Redesigning a minibinder against an NlpC/P60 family protein

The target was an NlpC/P60 family protein from Nonomuraea pusilla. This family is best known for enzymes that cut peptide links in bacterial cell walls.

Target sequence: MSKRGIPYVWGGTTDRGYDCSGLTLKAYAAAGIELPRTAEEQYNAFTRKIAWDDLKPGDLVFFHGLGHVGMISRPGYMVHAPHTGDVVKEEQLSAWRKDSFVGAVRPDRKGVERWAQIQKQRRAPAPAMPTATL

The binding site was built largely from loops and was rich in ring-shaped side chains, including the target's Y8, W10, H64, H68, H83 and W96. Among them lay charged residues such as E40, E91 and R97.

The starting design was a 93-residue minibinder: QSFVEELLRILKSPNFLEDLEKKAEREKDPDFDFVLEQFKRIEENPKLHKSYFAQMLEFFYDKAEKAGPKDKKLYLAVIKEVEKKADKFEKSQ

A model of the two together, with the target as the first chain:
């Protein structure tokens, strides 16, 4: 059940190709937890942040101003879909990763439920009022 | 001159996109093509800039980890230049 070698595909959420947050979304769907679609949403959905020194398998790790996400596969390693032209791979978290590290989260069902409730409130029908076209 | 030396010089240029486009066309180098494509994607879809900048940074981190000591320092400098451009772009939005 390794997803290593599947190509990076922008917008991808299937075994035909994954982008960075599509991979994490698919991994957690297998555990019955539906993550939000984007890396930034995945970071913001969970208020508890995990420190670099407390990372454990399954933790989502974020880099480059929340533009990239991976998932801890084993101590000191993550699995991720890096960029167009590459494939899903596991790589060691070198000391340099710490310099671009934004934070980490440990997804759980309660956090996803809270986020989903927030999104329902934001998606409630807007009052009828004029909207500029374009 | 190595790919990374040329890239760093271009990224520091005030007309870096124009210079990058000329270099990519002249060299037919897949690495210059990749970098140019990300900047073009940012122009086409400014709201997705974080993702395209992150793809470039991931590309250069991989290069830096595989490089010898001289090129590694240059790739780290490229990473810093890309991060500066990402910050500037964010503030301009």

It met the target mainly through its fourth helix, from K50 to E65, with further contacts from F34 in helix 3, L48 in a loop and K72 in helix 5. Each variant below made a single replacement in the best design so far. All structures and effects on binding were predicted by a computational model, and none was measured.

1. L57I, in helix 4 of the binder, was predicted to be neutral. Leucine had rested against the target's H64, and isoleucine kept that contact while also reaching the target's W96. Small contacts came and went elsewhere, but reshaping this hydrophobic side chain brought no net gain, so the starting design stayed in place.

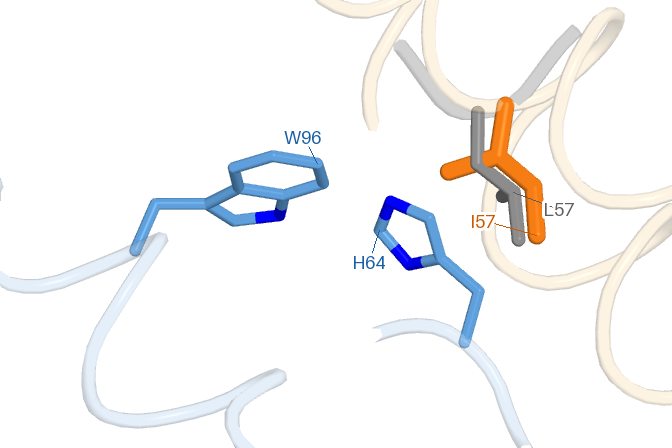
L57I beside the target's H64 and W96, with the old side chain in gray, the new one in orange and target residues in blue. Here and below, any dashes link polar atoms that lie close in one sampled model; the discussion ignores those that don't recur across predictions.

2. The D33I variant, altered in helix 3, outperformed the starting design in silico. Neither aspartate nor isoleucine made a lasting contact with the target. Elsewhere, the binder's Q55 gained a hydrogen bond to the target's Y8, while a few packing contacts disappeared. Exchanging a negative charge for a hydrophobic group may have adjusted how the binder's helices sat, though the contacts did not establish a cause. D33I was carried forward.

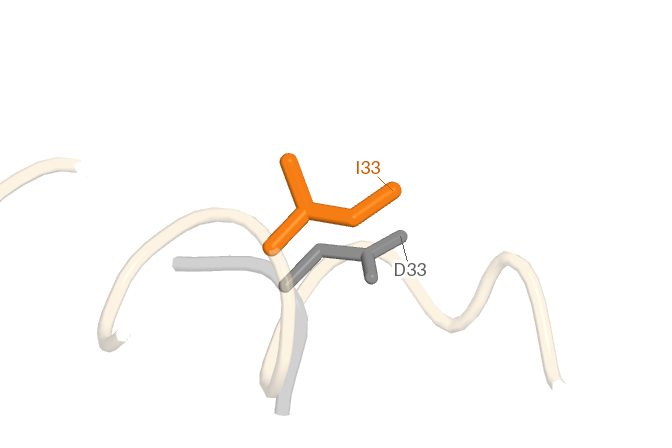
D33I, with no target residue near enough to be drawn.

3. L48F, in the loop leading into helix 4, was computed to be favorable. Leucine had touched only the target's W10. Phenylalanine kept that contact and extended to A128, M129 and P130 near the target's C terminus, and the binder's E58 regained contact with the target's P82. A broad aromatic ring can lie well against tryptophan and proline, which may have helped here, although the wider reach was not necessarily the cause. This variant became the best design so far.

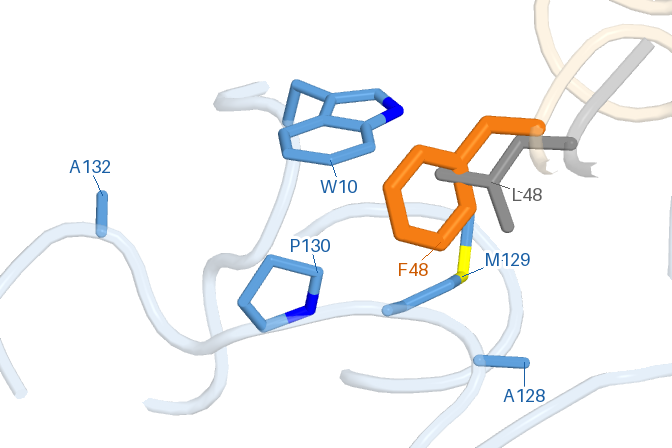
L48F with the target's W10, A128, M129, P130 and A132.

4. E58F, in helix 4, was predicted to be strongly deleterious. Glutamate had formed a hydrogen bond with the target's H64 and a salt bridge with its R97, while fitting against its H64, H68 and P82. With phenylalanine, the binder could no longer be placed reliably on the target. A bulky nonpolar ring can make neither of those polar interactions, which probably accounted for the loss. Glutamate stayed.

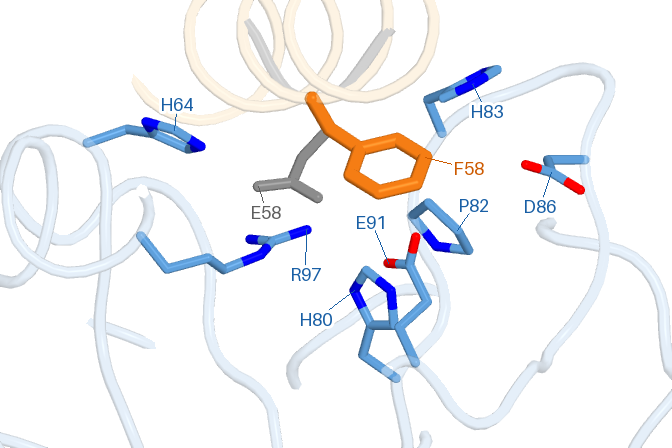
E58F laid onto the earlier design's pose, with the target's H64, H80, P82, H83, D86, E91 and R97.

5. With L76P, in helix 5, the variant was level by the score with the best design so far. Leucine had leaned on the target's W96 in that design, whereas proline had no persistent partner on the target. The contact was apparently dispensable, and even proline's tendency to disrupt helices carried no clear cost. The replacement was not kept.

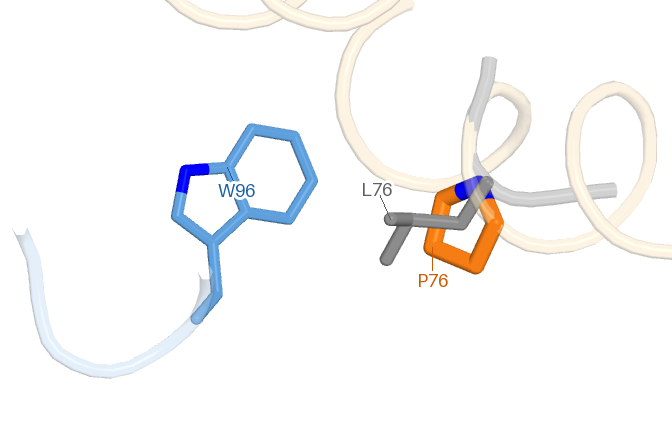
L76P and the target's W96.

6. The F34N variant, changed in helix 3, underperformed badly in silico. Phenylalanine had lain against H83 and T84 in a target loop, and the smaller, polar asparagine made no stable contact with the target. The likely cost was the loss of hydrophobic bulk, which may have both covered that loop and supported the binder's own fold. F34 was retained.

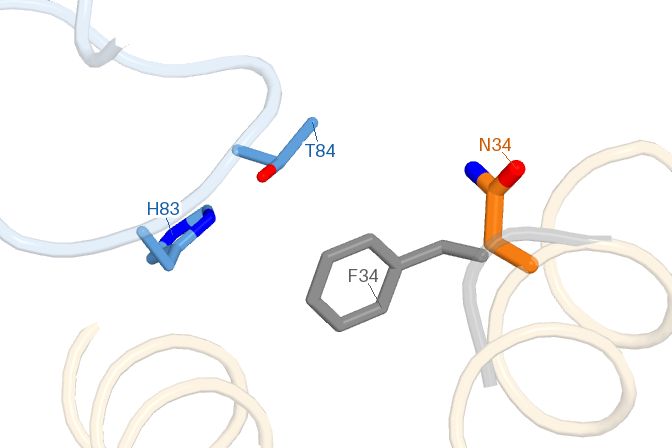
F34N with the target's H83 and T84.

7. A54I, in helix 4, was computed to be highly unfavorable. Alanine's methyl group had nestled against the target's H64, G67 and H68, and with isoleucine the model found no dependable binding arrangement. A glycine on the target allows a helix to approach very closely, so there was probably no room for a larger, branched side chain. The variant was discarded.

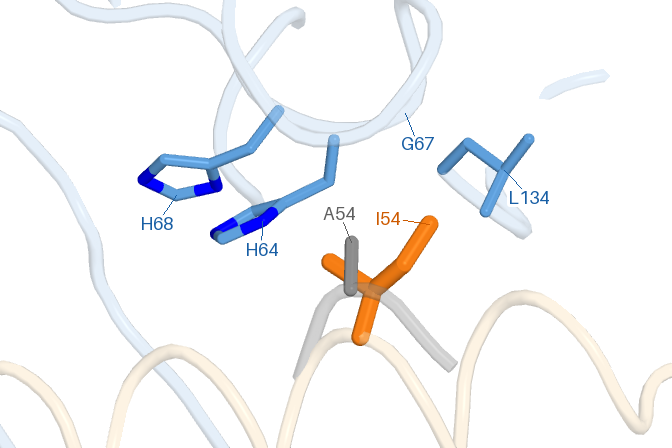
A54I with the target's H64, G67, H68 and L134.

8. F34L was predicted to make little difference. Leucine only grazed the target's H83 and T84, where phenylalanine had made fuller contact. Set beside the asparagine result, this suggested that hydrophobic character mattered more at this helix 3 position than an aromatic ring or close contact with the loop. With nothing gained, phenylalanine remained.

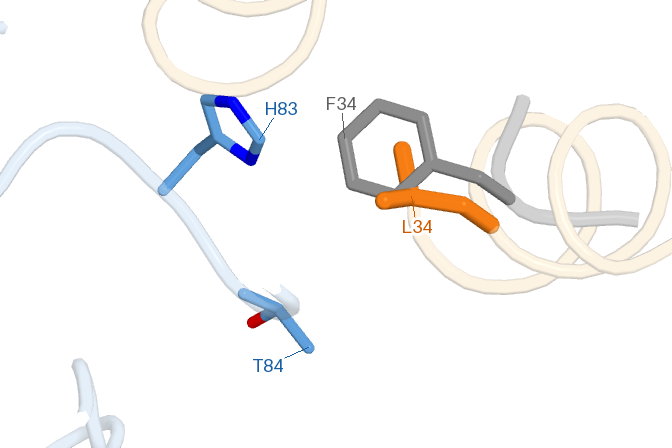
F34L next to the target's H83 and T84.

9. E58S gave a variant that was far inferior by the score. Serine still formed a hydrogen bond with the target's R97, but it lost glutamate's salt bridge and its contacts with the target's H64, H68 and P82. Along the same helix, the binder's A54 lost touch with the target's H68, and the binder's E65 lost a hydrogen bond to the target's W96. A short, neutral side chain seemed unable to hold this part of the interface together, and it was not adopted.

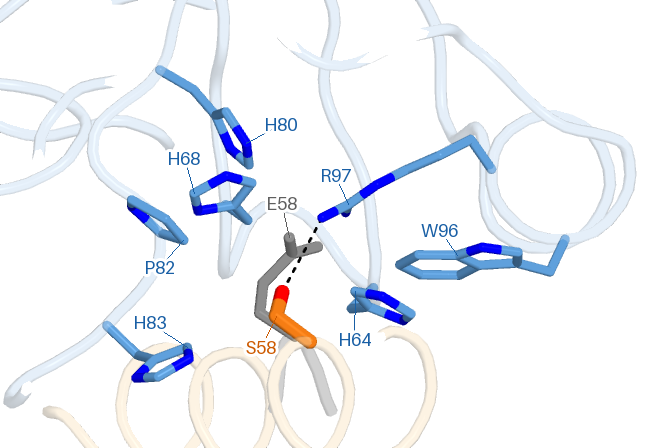
E58S among the target's H64, H68, H80, P82, H83, W96 and R97.

10. Q55R, in helix 4, was predicted to be severely deleterious. Glutamine had fitted against the target's Y8 and H83 and formed hydrogen bonds with both the backbone and the side chain of its T84. The arginine variant had no trustworthy modelled position on the target. Glutamine's amide can both donate and accept hydrogen bonds, and the longer, positively charged arginine probably could not reproduce that fit. Q55 stayed.

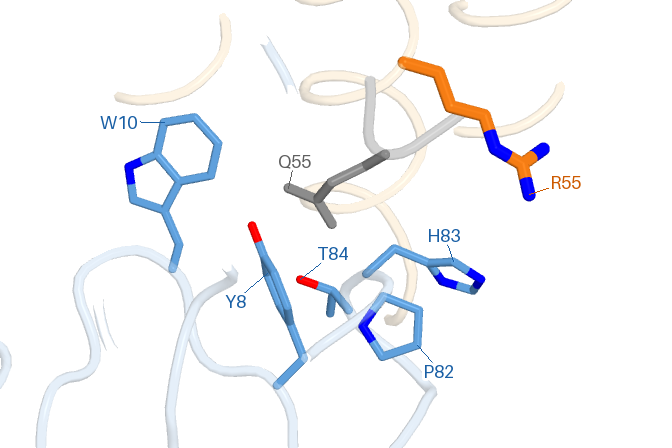
Q55R with the target's Y8, W10, P82, H83 and T84.

11. F59L, also in helix 4, was predicted to be beneficial. Both side chains sat against the target's H83, and no other contacts changed, so the contacts did not explain the gain. The smaller leucine may simply have fitted more comfortably beside the histidine ring. F59L joined D33I and L48F in the best design so far.

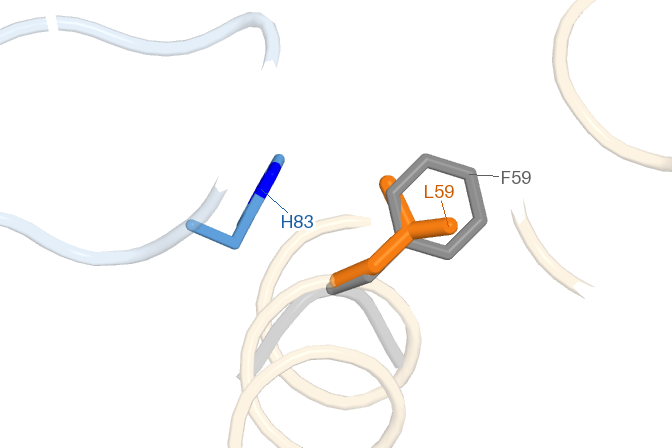
F59L beside the target's H83.

12. The E58R variant underperformed the updated design by a wide margin in silico. Glutamate's bonds to the target's H64 and R97 gave way to a complex that could not be modelled with confidence. Glutamate had been close to the target's negatively charged E91, which could in principle favor a positive residue. However, arginine's bulk and its repulsion from the target's R97 probably outweighed any such benefit, and the variant was dropped.

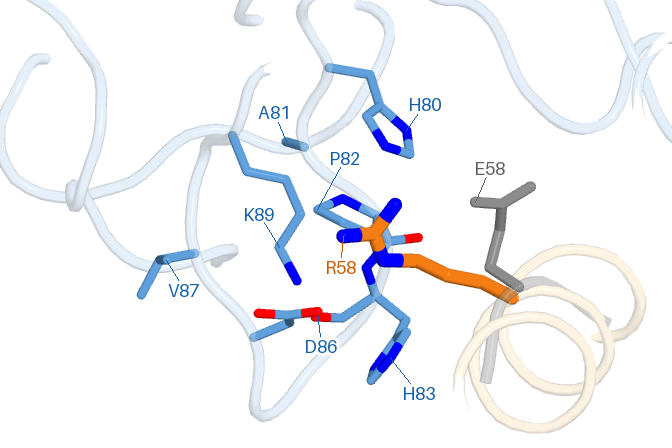
E58R laid onto the earlier design's pose, with the target's H80, A81, P82, H83, D86, V87 and K89.

13. E65H, toward the end of helix 4, was computed to be very unfavorable. Glutamate had made hydrogen bonds with the target's S94 and W96, whereas histidine merely brushed that tryptophan. The binder's F48 also lost contact with the target's P130. A flexible carboxylate is well suited to accepting hydrogen bonds from a serine hydroxyl and a tryptophan NH, and the stiffer histidine presumably could not take its place. E65 was kept.

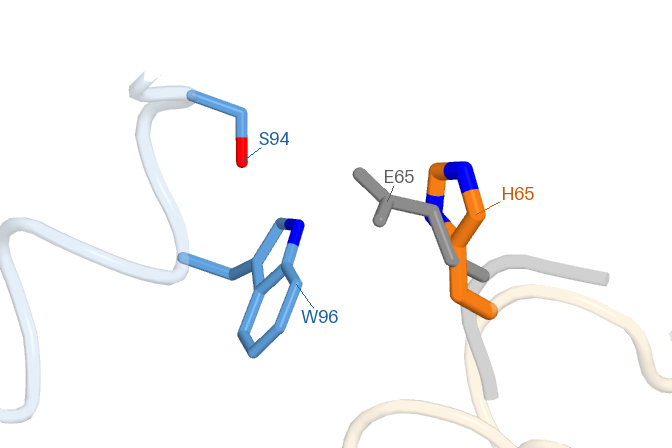
E65H with the target's S94 and W96.

14. F48D performed about as well in silico as the best design so far. From the binder's loop, aspartate still touched the target's W10 but no longer its P130, and the binder's Q55 gained a hydrogen bond to the target's Y8. That bond may have offset the lost packing. An aromatic ring was evidently not essential here, despite the earlier gain from L48F, but phenylalanine remained in the design.

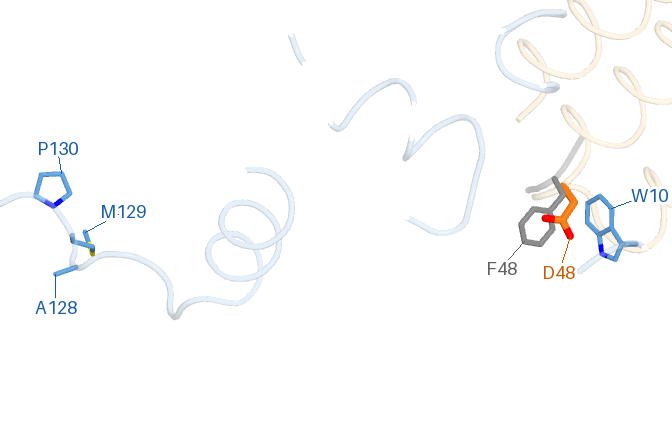
F48D with the target's W10, A128, M129 and P130.

15. S51I, near the start of helix 4, was markedly inferior by the score. Isoleucine lay against the target's W10, as serine had, while the binder's F48 lost its contact with the target's P130. Such a small change in contacts hardly explained so large a drop. One possibility was that a nonpolar side chain branching close to the backbone fitted this spot poorly. The replacement was rejected.

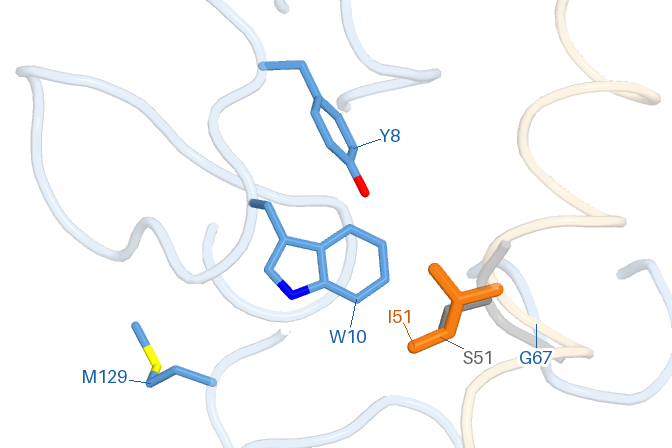
S51I with the target's Y8, W10, G67 and M129.

16. F48I was predicted to be strongly deleterious. Isoleucine stayed on the target's W10 and exchanged the contact with its P130 for contacts with its A132 and L134. Since aspartate had been tolerated in this binder loop, neither reduced size nor the loss of the ring accounted for the result. Isoleucine's branching near the backbone may have strained the loop, but the contacts gave no clear answer. F48 stayed.

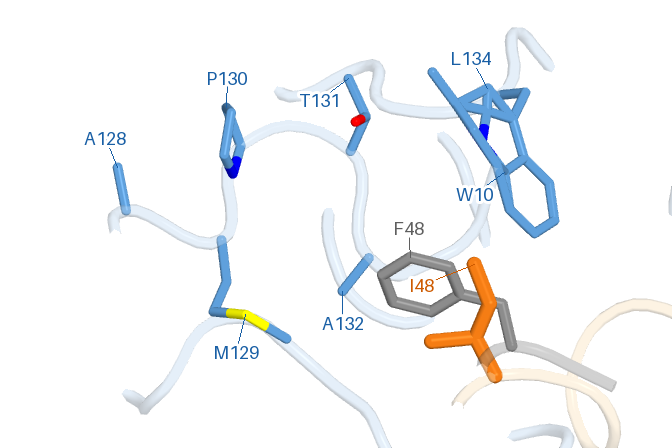
F48I with the target's W10, A128, M129, P130, T131, A132 and L134.

17. E58Q was computed to be sharply unfavorable. Glutamine preserved much of glutamate's arrangement, forming hydrogen bonds with the target's H64 and R97 and resting against its H68 and P82. The salt bridge was gone, however, as was the contact between the binder's F48 and the target's P130. Because glutamine is nearly the same shape as glutamate, this pointed to the negative charge as the important feature, consistent with the phenylalanine, serine and arginine results. Glutamate was retained.

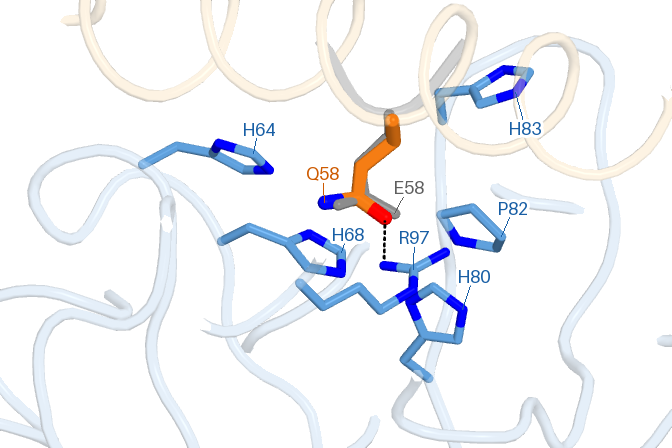
E58Q among the target's H64, H68, H80, P82, H83 and R97.

18. The S51Q variant outperformed the best design so far in silico. Glutamine kept serine's contact with the target's W10 and added hydrogen bonds to its Y8 and D19. Its longer, flexible side chain probably carried the amide to polar partners that serine could not reach and isoleucine could not bond with. The binder's F48 lost contact with the target's P130 here too, suggesting that this loss alone had not caused the earlier drops. S51Q was carried forward.

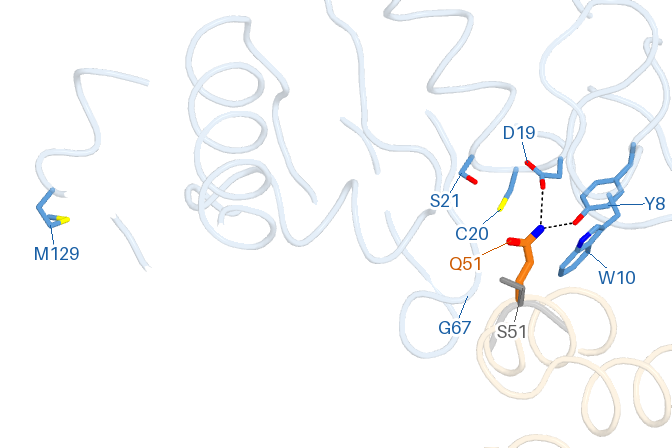
S51Q with the target's Y8, W10, D19, C20, S21, G67 and M129.

The best design overall was variant 18, which combined D33I, L48F, F59L and S51Q. It was far superior to the starting design by the score, and its interface was predicted with confidence.

Final sequence: QSFVEELLRILKSPNFLEDLEKKAEREKDPDFIFVLEQFKRIEENPKFHKQYFAQMLELFYDKAEKAGPKDKKLYLAVIKEVEKKADKFEKSQ

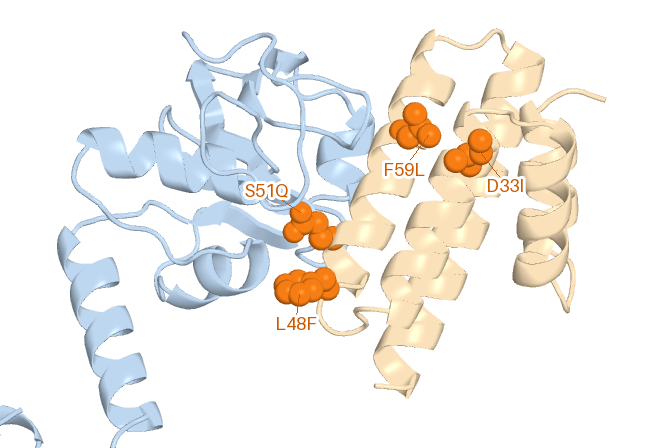
The whole final complex, with the target in pale blue, the binder in pale orange and the side chains that differ from the start as orange spheres.

For this target, the predictions favored a binder that laid one helix across the site, with polar side chains matched to their partners in length and charge. Binder position 58 called for glutamate to engage the target's H64 and R97. Glutamine suited position 55, against the target's Y8, H83 and T84, and position 51, where it reached the target's Y8 and D19. Glutamate at binder position 65 supplied a hydrogen bond to the target's W96, and a small alanine at 54 allowed a close approach to the target's G67.

Around these residues, the predictions favored hydrophobic side chains on the binder: phenylalanine or leucine at 34 and leucine at 59, both near the target's H83, and isoleucine at 33, which had no direct contact. Binder position 48, beside the target's W10, did best with phenylalanine or aspartate. The changes to avoid were removing or reversing the charge at 58, and placing isoleucine at 48, 51 or 54, arginine at 55, histidine at 65 or asparagine at 34.